The binder covers one face of a β-sheet, and the loops beside it, on an unnamed protein from Lawsonia intracellularis. This surface mixes nonpolar side chains with threonines, glutamines and glutamates. All structures and binding effects described here are computed estimates that only experiments could confirm.

Target sequence: MSSQYFQQIMEDFFKELGIESYKQPELTYVLTAQDFGEIIIAEQPTQWVTLLAQIGEKPFDSSILWYQDILIENSLLDKATPKPSLGLIGKTLIQNAQLPLEYLTLQLLKQWIEFFLKIAVENQKRFIVNWKENV

Starting binder, a 78-residue minibinder: QRREFRAKRDGDSLYILKIARGKKRTRYTLFVLPQNGPPGYSLYEVDLPADASRDEVVDAVAREAGVPREIVAALVDQ

A model of the two together, with the target as the first chain:
């Protein structure tokens, strides 16, 4: 069952970005970001908004140090803004974040997505594209 | 590489199927976001030949994810 409030925020969000997007079924939206990939935006569980992005797969030649650095990154706090969380499922690095829908406004969503994407791009560069073992 | 996303709610979960089509192989990624408990997710992936049949895809994804076949079929058939 769709939340009209979430749907309205998402329609306004895509409209402000100049993106002609069609509503995805089941309150699931996909934002394609240039030079990164896709961010999944969904209301699940009810009254929560979840952001998900696949950052990439573990680089072929990476060692245990790759896992260690991801764990360290998850432990660091950005004093100004909480960071999204990193998770691993198999060799796939996932970035996620959640907020209660009741706190979400269009302006907060814009800021949240922008920050989420910024961090996702940085994580993709650091852990996937430009990963360097302890040099 | 072409990417498609499909979604289906079954009373206790949101299922999101990502289909990434390559020339020789297609990667299927199933995200499962539960309705109960704190916000969370599970992810399951299979790589199959690009010419795999519909039934082969449904069977492989359902087996990998431990998800009822009919839910996966509904996603694949969208």
């Amino acid at each position: 069952m769709s939340s009209q409030y979430f749907q309205q925020i998402m329609e306004d969000f895509f409209k402000e970005l100049g993106i002609e997007s069609y509503k995805q079924p089941e309150l699931t939206y996909v934002l394609t970001a240039q030079d990164f990939g896709e961010i999944i935006i969904a209301e699940q569980p009810t009254q929560w908004v979840t952001l998900l992005a696949q950052i990439g797969e573990k680089p072929f030649d990476s060692s245990i140090l790759w896992y260690q650095d991801i764990l360290i990154e998850n432990s660091l706090l950005d004093k100004a803004t909480p960071k999204p969380s990193l998770g691993l499922i198999g060799k796939t690095l996932i970035q996620n974040a959640q907020l209660p829908l009741e706190y979400l406004t269009l302006q907060l969503l814009k800021q949240w997505i922008e920050f989420f994407l910024k961090i996702a791009v940085e994580n993709q560069k650091r852990f996937i594209v430009n990963w360097k073992e302890n040099v | 590489q072409r990417r498609e996303f499909r979604a289906k709610r079954d009373g206790d979960s949101l299922y999101i199927l990502k289909i990434a089509r390559g020339k020789k192989r297609t990667r299927y990624t199933l995200f499962v976001l539960p309705q109960n408990g704190p916000p969370g997710y599970s992810l399951y992936e299979v790589d199959l030949p690009a010419d795999a049949s519909r039934d082969e895809v449904v069977d492989a994804v359902a087996r990998e994810a431990g998800v009822p076949r009919e839910i996966v079929a509904a996603l694949v058939d969208q």

Every swap is made in the binder. Each variant is compared with the baseline, the best design so far, which at first is the starting binder.

## Variant 1: positions 14 and 45

With tyrosine in place of both Leu14 and Glu45, the variant scores far below the baseline. Leu14, on the binder's second strand, packs against target Gln44, while Glu45, on the fourth, hydrogen-bonds to target Gln54 and Thr92. The variant has no reliable pose, so the effects of the two rings cannot be separated.

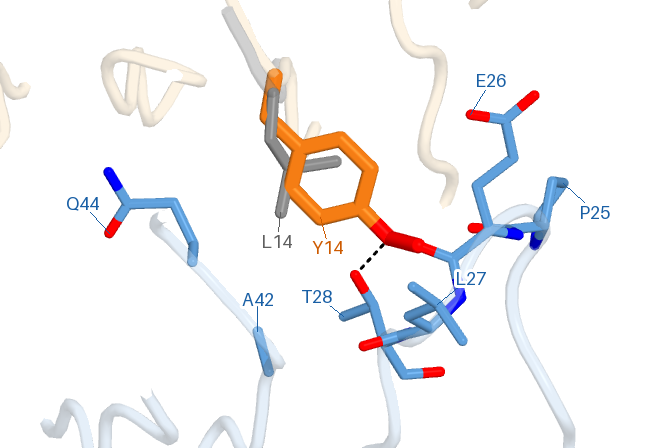
Tyrosine in place of Leu14 near target Glu26, Thr28 and Gln44, with the old side chain gray, the new one orange and target residues blue. Dashes in these pictures mark polar contacts in a single prediction; the text goes by what most predictions agree on, which may be fewer bonds.

## Variant 2: positions 35 and 43

Tryptophan in place of both Gln35 and Leu43 scores far below the baseline. The loop residue Gln35 rests on target Pro45 and hydrogen-bonds to target Thr46; Leu43, on the fourth strand, covers target Ile89 and Ile94. No convincing complex emerges, perhaps because one or both rings are too bulky.

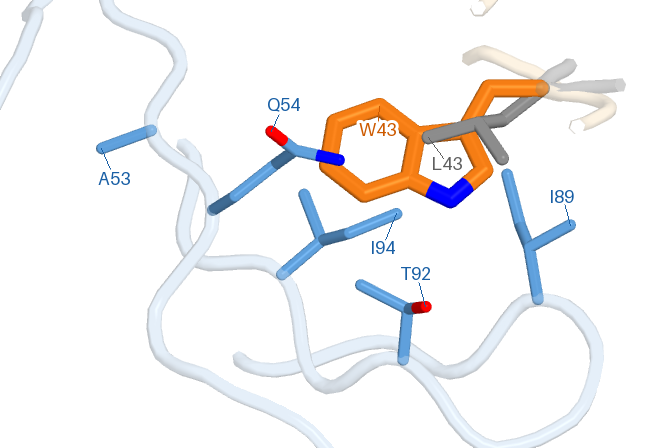
Tryptophan in place of Leu43, with target Gln54, Ile89 and Ile94.

## Variant 3: positions 42 and 43

Aspartate in place of Ser42 and valine in place of Leu43 score below the baseline. Serine only grazes target Ile89, and aspartate makes no lasting contact. Valine keeps target Ile89 but loses Ile94, suggesting that it is too short. The binder's Tyr41 also loses target Ile89, although its Gln35 gains a backbone hydrogen bond to target Thr46.

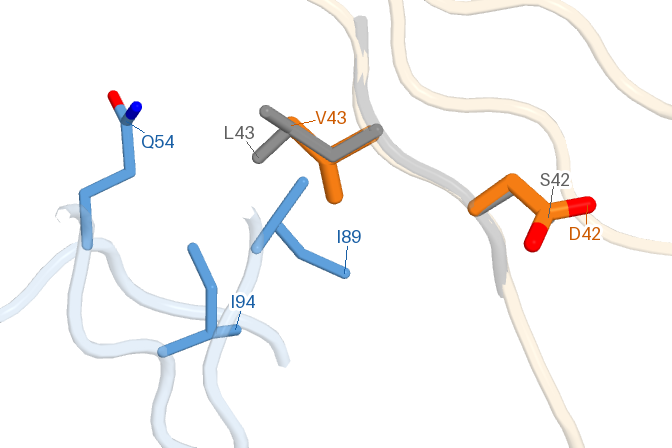
Valine in place of Leu43 and aspartate in place of Ser42, with target Gln54, Ile89 and Ile94.

## Variant 4: positions 7 and 41

This variant, with leucine in place of Ala7 and asparagine in place of Tyr41, scores far below the baseline. Ala7, on the first strand, lies against target Glu26 and Thr28, and the loop residue Tyr41 covers target Leu52, Ile89, Ile94 and Asn96. The new pose is uncertain. Leucine may crowd its site, or the small, polar asparagine may cover the nonpolar patch poorly.

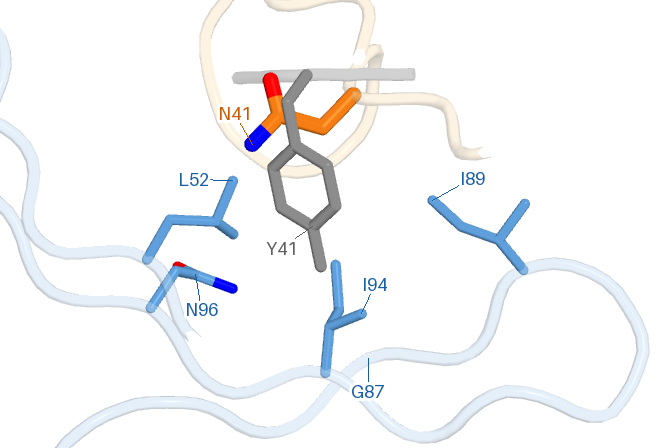
Asparagine in place of Tyr41, with target Leu52, Ile89, Ile94 and Asn96.

## Variant 5: positions 13 and 31

Alanine in place of Ser13, with lysine in place of Phe31, scores far below the baseline. Ser13 merely brushes target Gln44, whereas Phe31, on the third strand, packs against target Ile40 and Gln54. No dependable pose is found. The likelier cause is the charge introduced where a nonpolar ring sat.

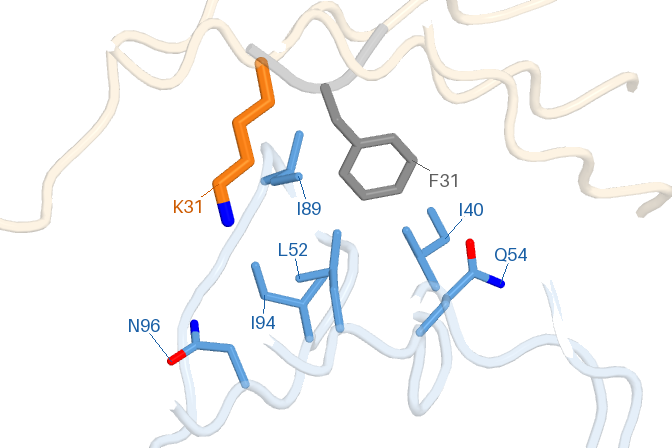
Lysine in place of Phe31, with target Ile40, Leu52 and Gln54.

## Variant 6: positions 13 and 45

With threonine in place of Ser13 and glutamine in place of Glu45, the variant scores above the baseline. Threonine, like serine, hardly meets target Gln44. Glutamine gives up the hydrogen bonds to target Gln54 and Thr92, but it removes a negative charge close to target Glu57, which plausibly relieves repulsion.

Elsewhere, the binder's Asp12 gains a backbone hydrogen bond to target Gln44, and its Pro38 settles on target Asn96 and Gln98. Losses include the salt bridge from binder Arg27 to target Glu57. Both swaps enter the baseline.

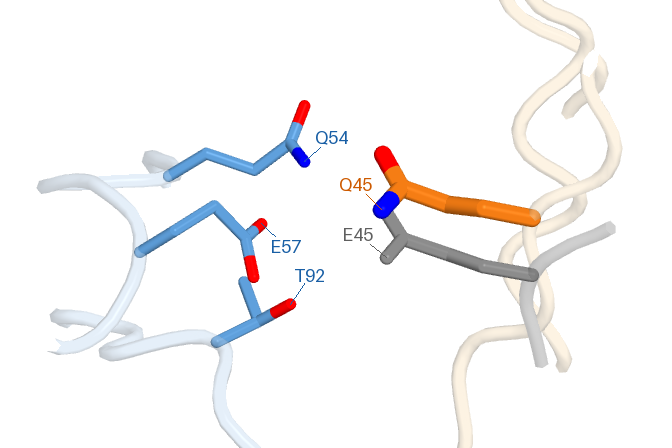
Glutamine in place of Glu45, with target Gln54, Glu57 and Thr92.

## Variant 7: positions 3 and 41

Serine in place of Arg3 and leucine in place of Tyr41 score above the baseline. The loop serine forfeits arginine's salt bridge to target Glu38. Tyr41, which in this baseline hydrogen-bonds to target Gln98 and the backbone of target Gln44, gives way to a leucine packed on target Leu52 and Ile89. The binder's Leu33 also gains packing on target Gln44. Better nonpolar fit may outweigh the lost polar contacts, though neither swap is tested alone. Both are kept.

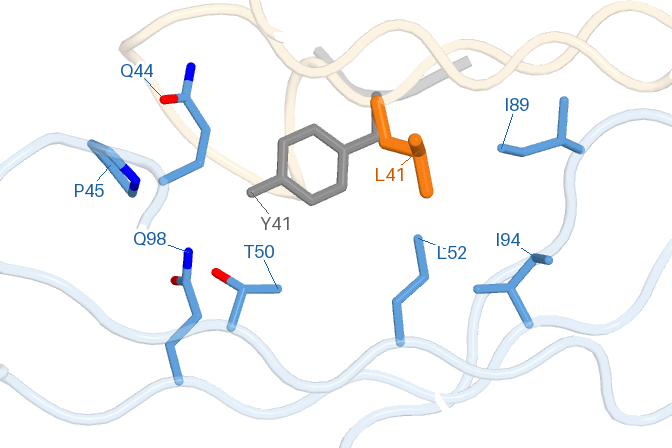
Leucine in place of Tyr41, with target Gln44, Leu52, Ile89 and Gln98.

## Variant 8: positions 14 and 41

Isoleucine in place of both Leu14 and Leu41 scores far below the baseline. Ile14 still meets target Gln44, but Ile41 holds only target Leu52 and loses Ile89. The binder's Arg9 also loses its salt bridge to target Glu26 and its hydrogen bond to that residue's backbone. Isoleucine branches closer to the backbone than leucine, so shape seems to matter even at equal size.

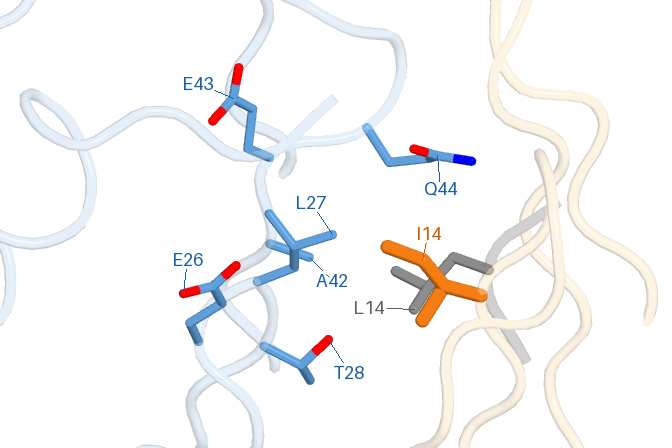
Isoleucine in place of Leu14, with target Glu26, Thr28 and Gln44.

## Variant 9: positions 37 and 38

With aspartate in place of both Gly37 and Pro38, the variant scores above the baseline. In this loop, glycine skims target Pro45 and Gln98, and proline packs on target Asn96 and Gln98. Neither aspartate touches the target consistently, so the contacts do not explain the gain. Both swaps join the baseline.

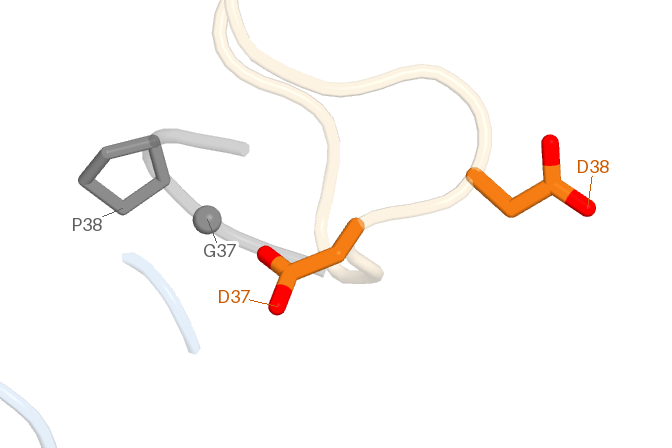
Aspartate in place of Gly37 and Pro38, with the old binder laid onto the new pose and no target residue close enough to draw.

## Variant 10: positions 7 and 9

Histidine in place of Ala7, together with tyrosine in place of Arg9, scores below the baseline. Histidine keeps target Thr28 but loses Glu26. Arg9, also on the first strand, hydrogen-bonds to target Gln44 and the backbones of target Glu26 and Glu43; tyrosine merely packs on target Leu27. The binder's Pro34 loses its backbone hydrogen bond to target Gln44 as well. Tyrosine probably cannot replace arginine's several hydrogen-bond donors.

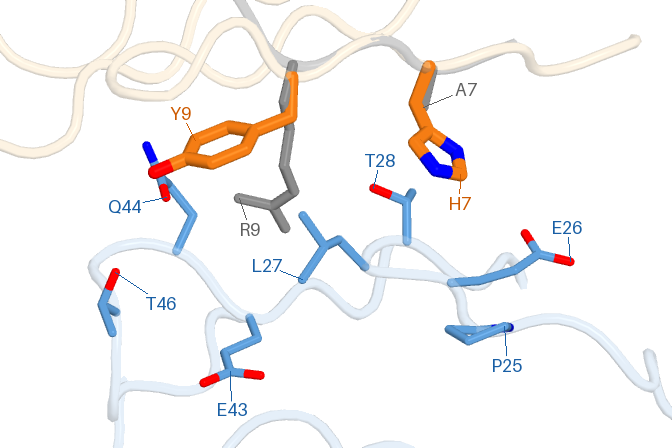
Tyrosine in place of Arg9 and histidine in place of Ala7, with target Glu26, Leu27, Thr28, Glu43 and Gln44.

## Variant 11: positions 14 and 35

Tyrosine in place of Leu14 and leucine in place of Gln35 score far below the baseline. The variant finds no trustworthy pose. Leucine's side chain cannot hydrogen-bond to target Thr46 as glutamine's can, and tyrosine may be too large for Leu14's place against target Gln44.

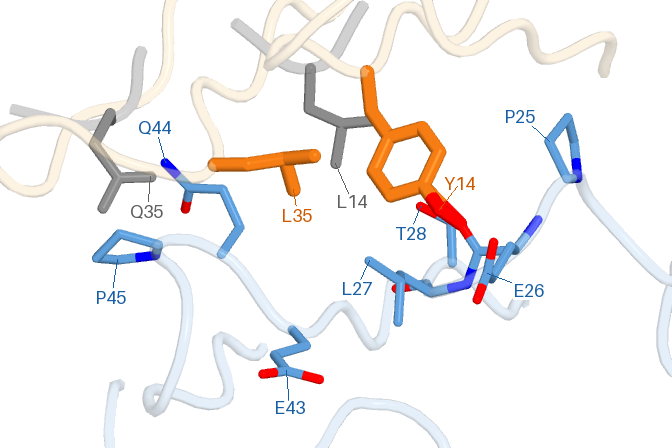
Tyrosine in place of Leu14 and leucine in place of Gln35, with target Glu26, Gln44 and Pro45.

## Variant 12: positions 3 and 43

The variant with glutamine in place of Ser3 and serine in place of Leu43 scores far below the baseline. Ser3 is marginal, just reaching target Glu38, but Leu43 now packs against target Gln54, Ile89, Thr92 and Ile94. The pose becomes unreliable, most likely because serine cannot fill that site.

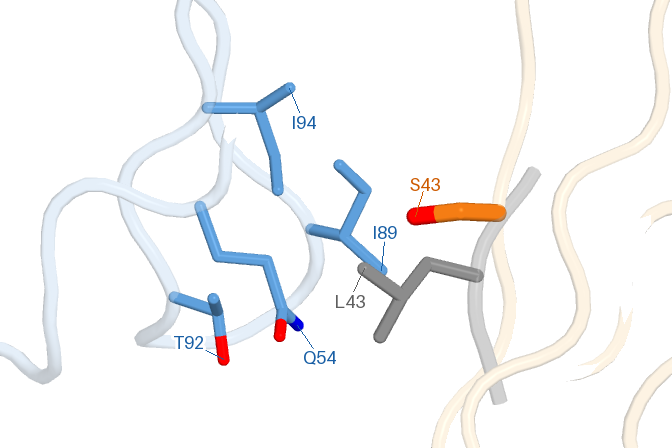
Serine in place of Leu43, with target Gln54, Ile89, Thr92 and Ile94.

## Variant 13: positions 14 and 45

Isoleucine in place of Leu14, paired with asparagine in place of Gln45, scores far below the baseline. Gln45 hydrogen-bonds to target Glu57 in this baseline, whereas the shorter asparagine bonds to target Thr92. Ile14 retains target Gln44, yet binder Ala7 loses target Glu26, and binder Arg9 loses its bonds to the backbones of target Glu26 and Glu43. Both Ile14 variants disturb Arg9, suggesting that position 14 helps to seat the neighboring strand.

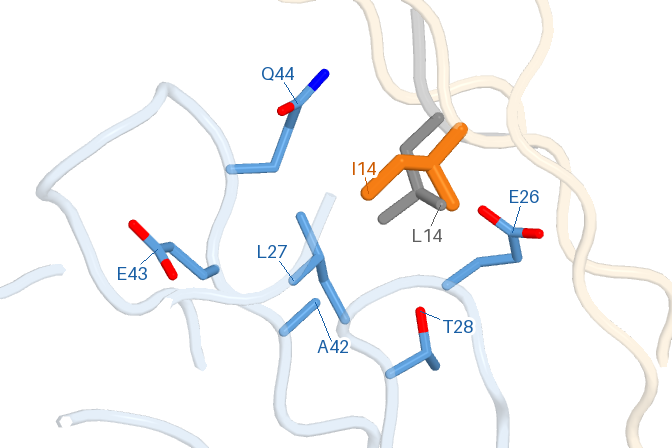
Isoleucine in place of Leu14, with target Glu26, Glu43 and Gln44.

## Variant 14: positions 9 and 31

With isoleucine in place of Arg9 and histidine in place of Phe31, the variant scores far below the baseline. No clear binding mode is predicted. Isoleucine cannot supply arginine's side-chain hydrogen bonds, and histidine is smaller and more polar than the ring that covers target Ile40, Leu52 and Gln54. Either swap could be responsible.

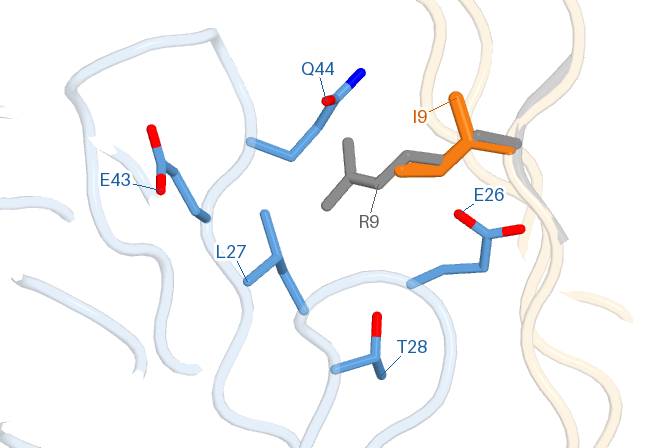
Isoleucine in place of Arg9 near target Glu26, Glu43 and Gln44, with the variant laid onto the earlier design's pose.

## Variant 15: positions 14 and 41

Tyrosine in place of Leu14 and glutamate in place of Leu41 score far below the baseline. Glutamate brings a charge to the position that covers target Leu52 and Ile89. However, all three Tyr14 variants, this one included, lack a credible pose, so the ring near target Gln44 is also suspect.

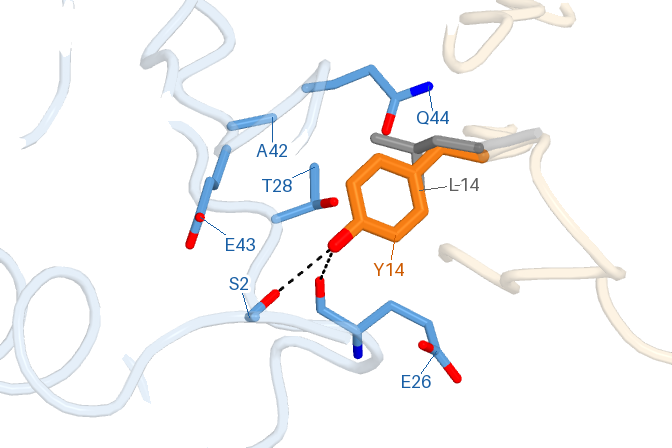
Tyrosine in place of Leu14, with target Glu26, Thr28 and Gln44.

## Variant 16: positions 5 and 42

Leucine in place of Phe5, with aspartate in place of Ser42, scores far below the baseline. On the first strand, Phe5 spans target Val30, Glu38 and Ile40; leucine trades target Glu38 for Thr28. Aspartate, like serine, only grazes target Ile89. Despite new contacts from binder Ser3 and Gln35, binder Arg9 loses its bond to the backbone of target Glu26. The smaller side chain may shift the strand, but Asp42 also appears in another lower-scoring variant.

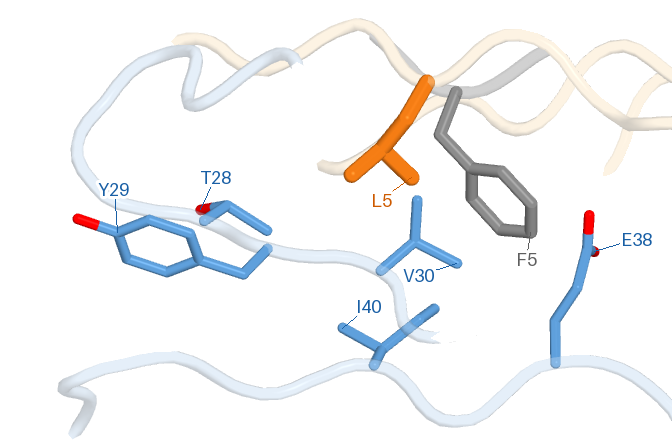
Leucine in place of Phe5, with target Thr28, Val30, Glu38 and Ile40.

## Variant 17: positions 8 and 41

With glutamate in place of Lys8 and lysine in place of Leu41, the variant scores far below the baseline. Position 8 scarcely touches target Glu26 either way. Lys41 gives up the packing on target Leu52 and Ile89 for only glancing contacts, while binder Ala7 loses target Glu26 and binder Leu43 loses target Thr92. Charge appears ill suited to position 41, though Glu8 may contribute.

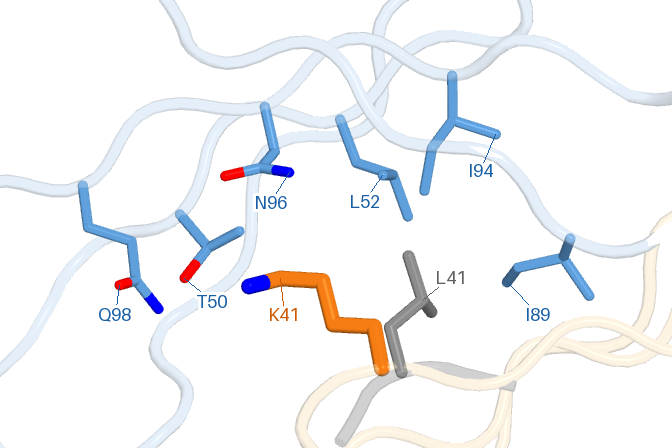
Lysine in place of Leu41, with target Leu52, Ile89, Asn96 and Gln98.

## The resulting design

Variant 9 is the best overall, scoring far above the starting binder with a confidently predicted interface. It carries Ser3, Thr13, Asp37, Asp38, Leu41 and Gln45.

Final sequence: QRSEFRAKRDGDTLYILKIARGKKRTRYTLFVLPQNDDPGLSLYQVDLPADASRDEVVDAVAREAGVPREIVAALVDQ

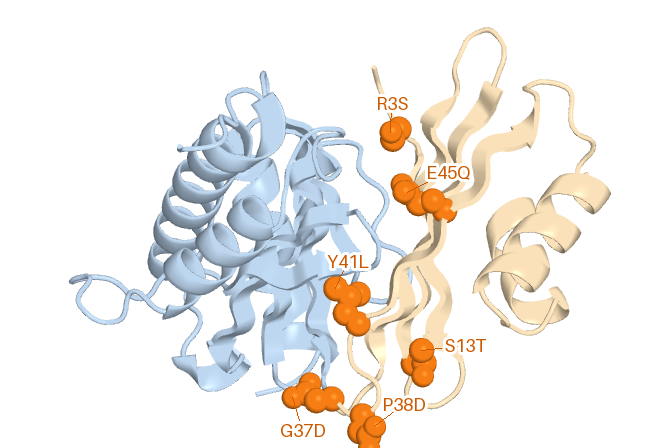
The final complex, with the target pale blue, the binder pale orange and side chains that differ from the start as orange spheres.

## What this target wants

Because every variant carries two swaps, preferences at single positions remain inferences. The predictions favor nonpolar cover along the target's sheet. Binder Phe5, Ile16 and Phe31 meet target Ile40, while binder Leu41 and Leu43 together cover target Leu52, Ile89 and Ile94.

At one edge, they favor binder Arg9 bonding to the target backbone, with a small Ala7 and Leu14 nearby, and binder Gln35 bonding to target Thr46. Backbone hydrogen bonds from binder Asp12, Leu33 and Pro34 hold target Gln44. At the other edge, neutral binder Gln45 suits target Glu57.

The predictions disfavor tyrosine or isoleucine at binder position 14, polar or charged replacements at 31 and 41, isoleucine at 41, aspartate at 42, and either shrinking or enlarging Leu43.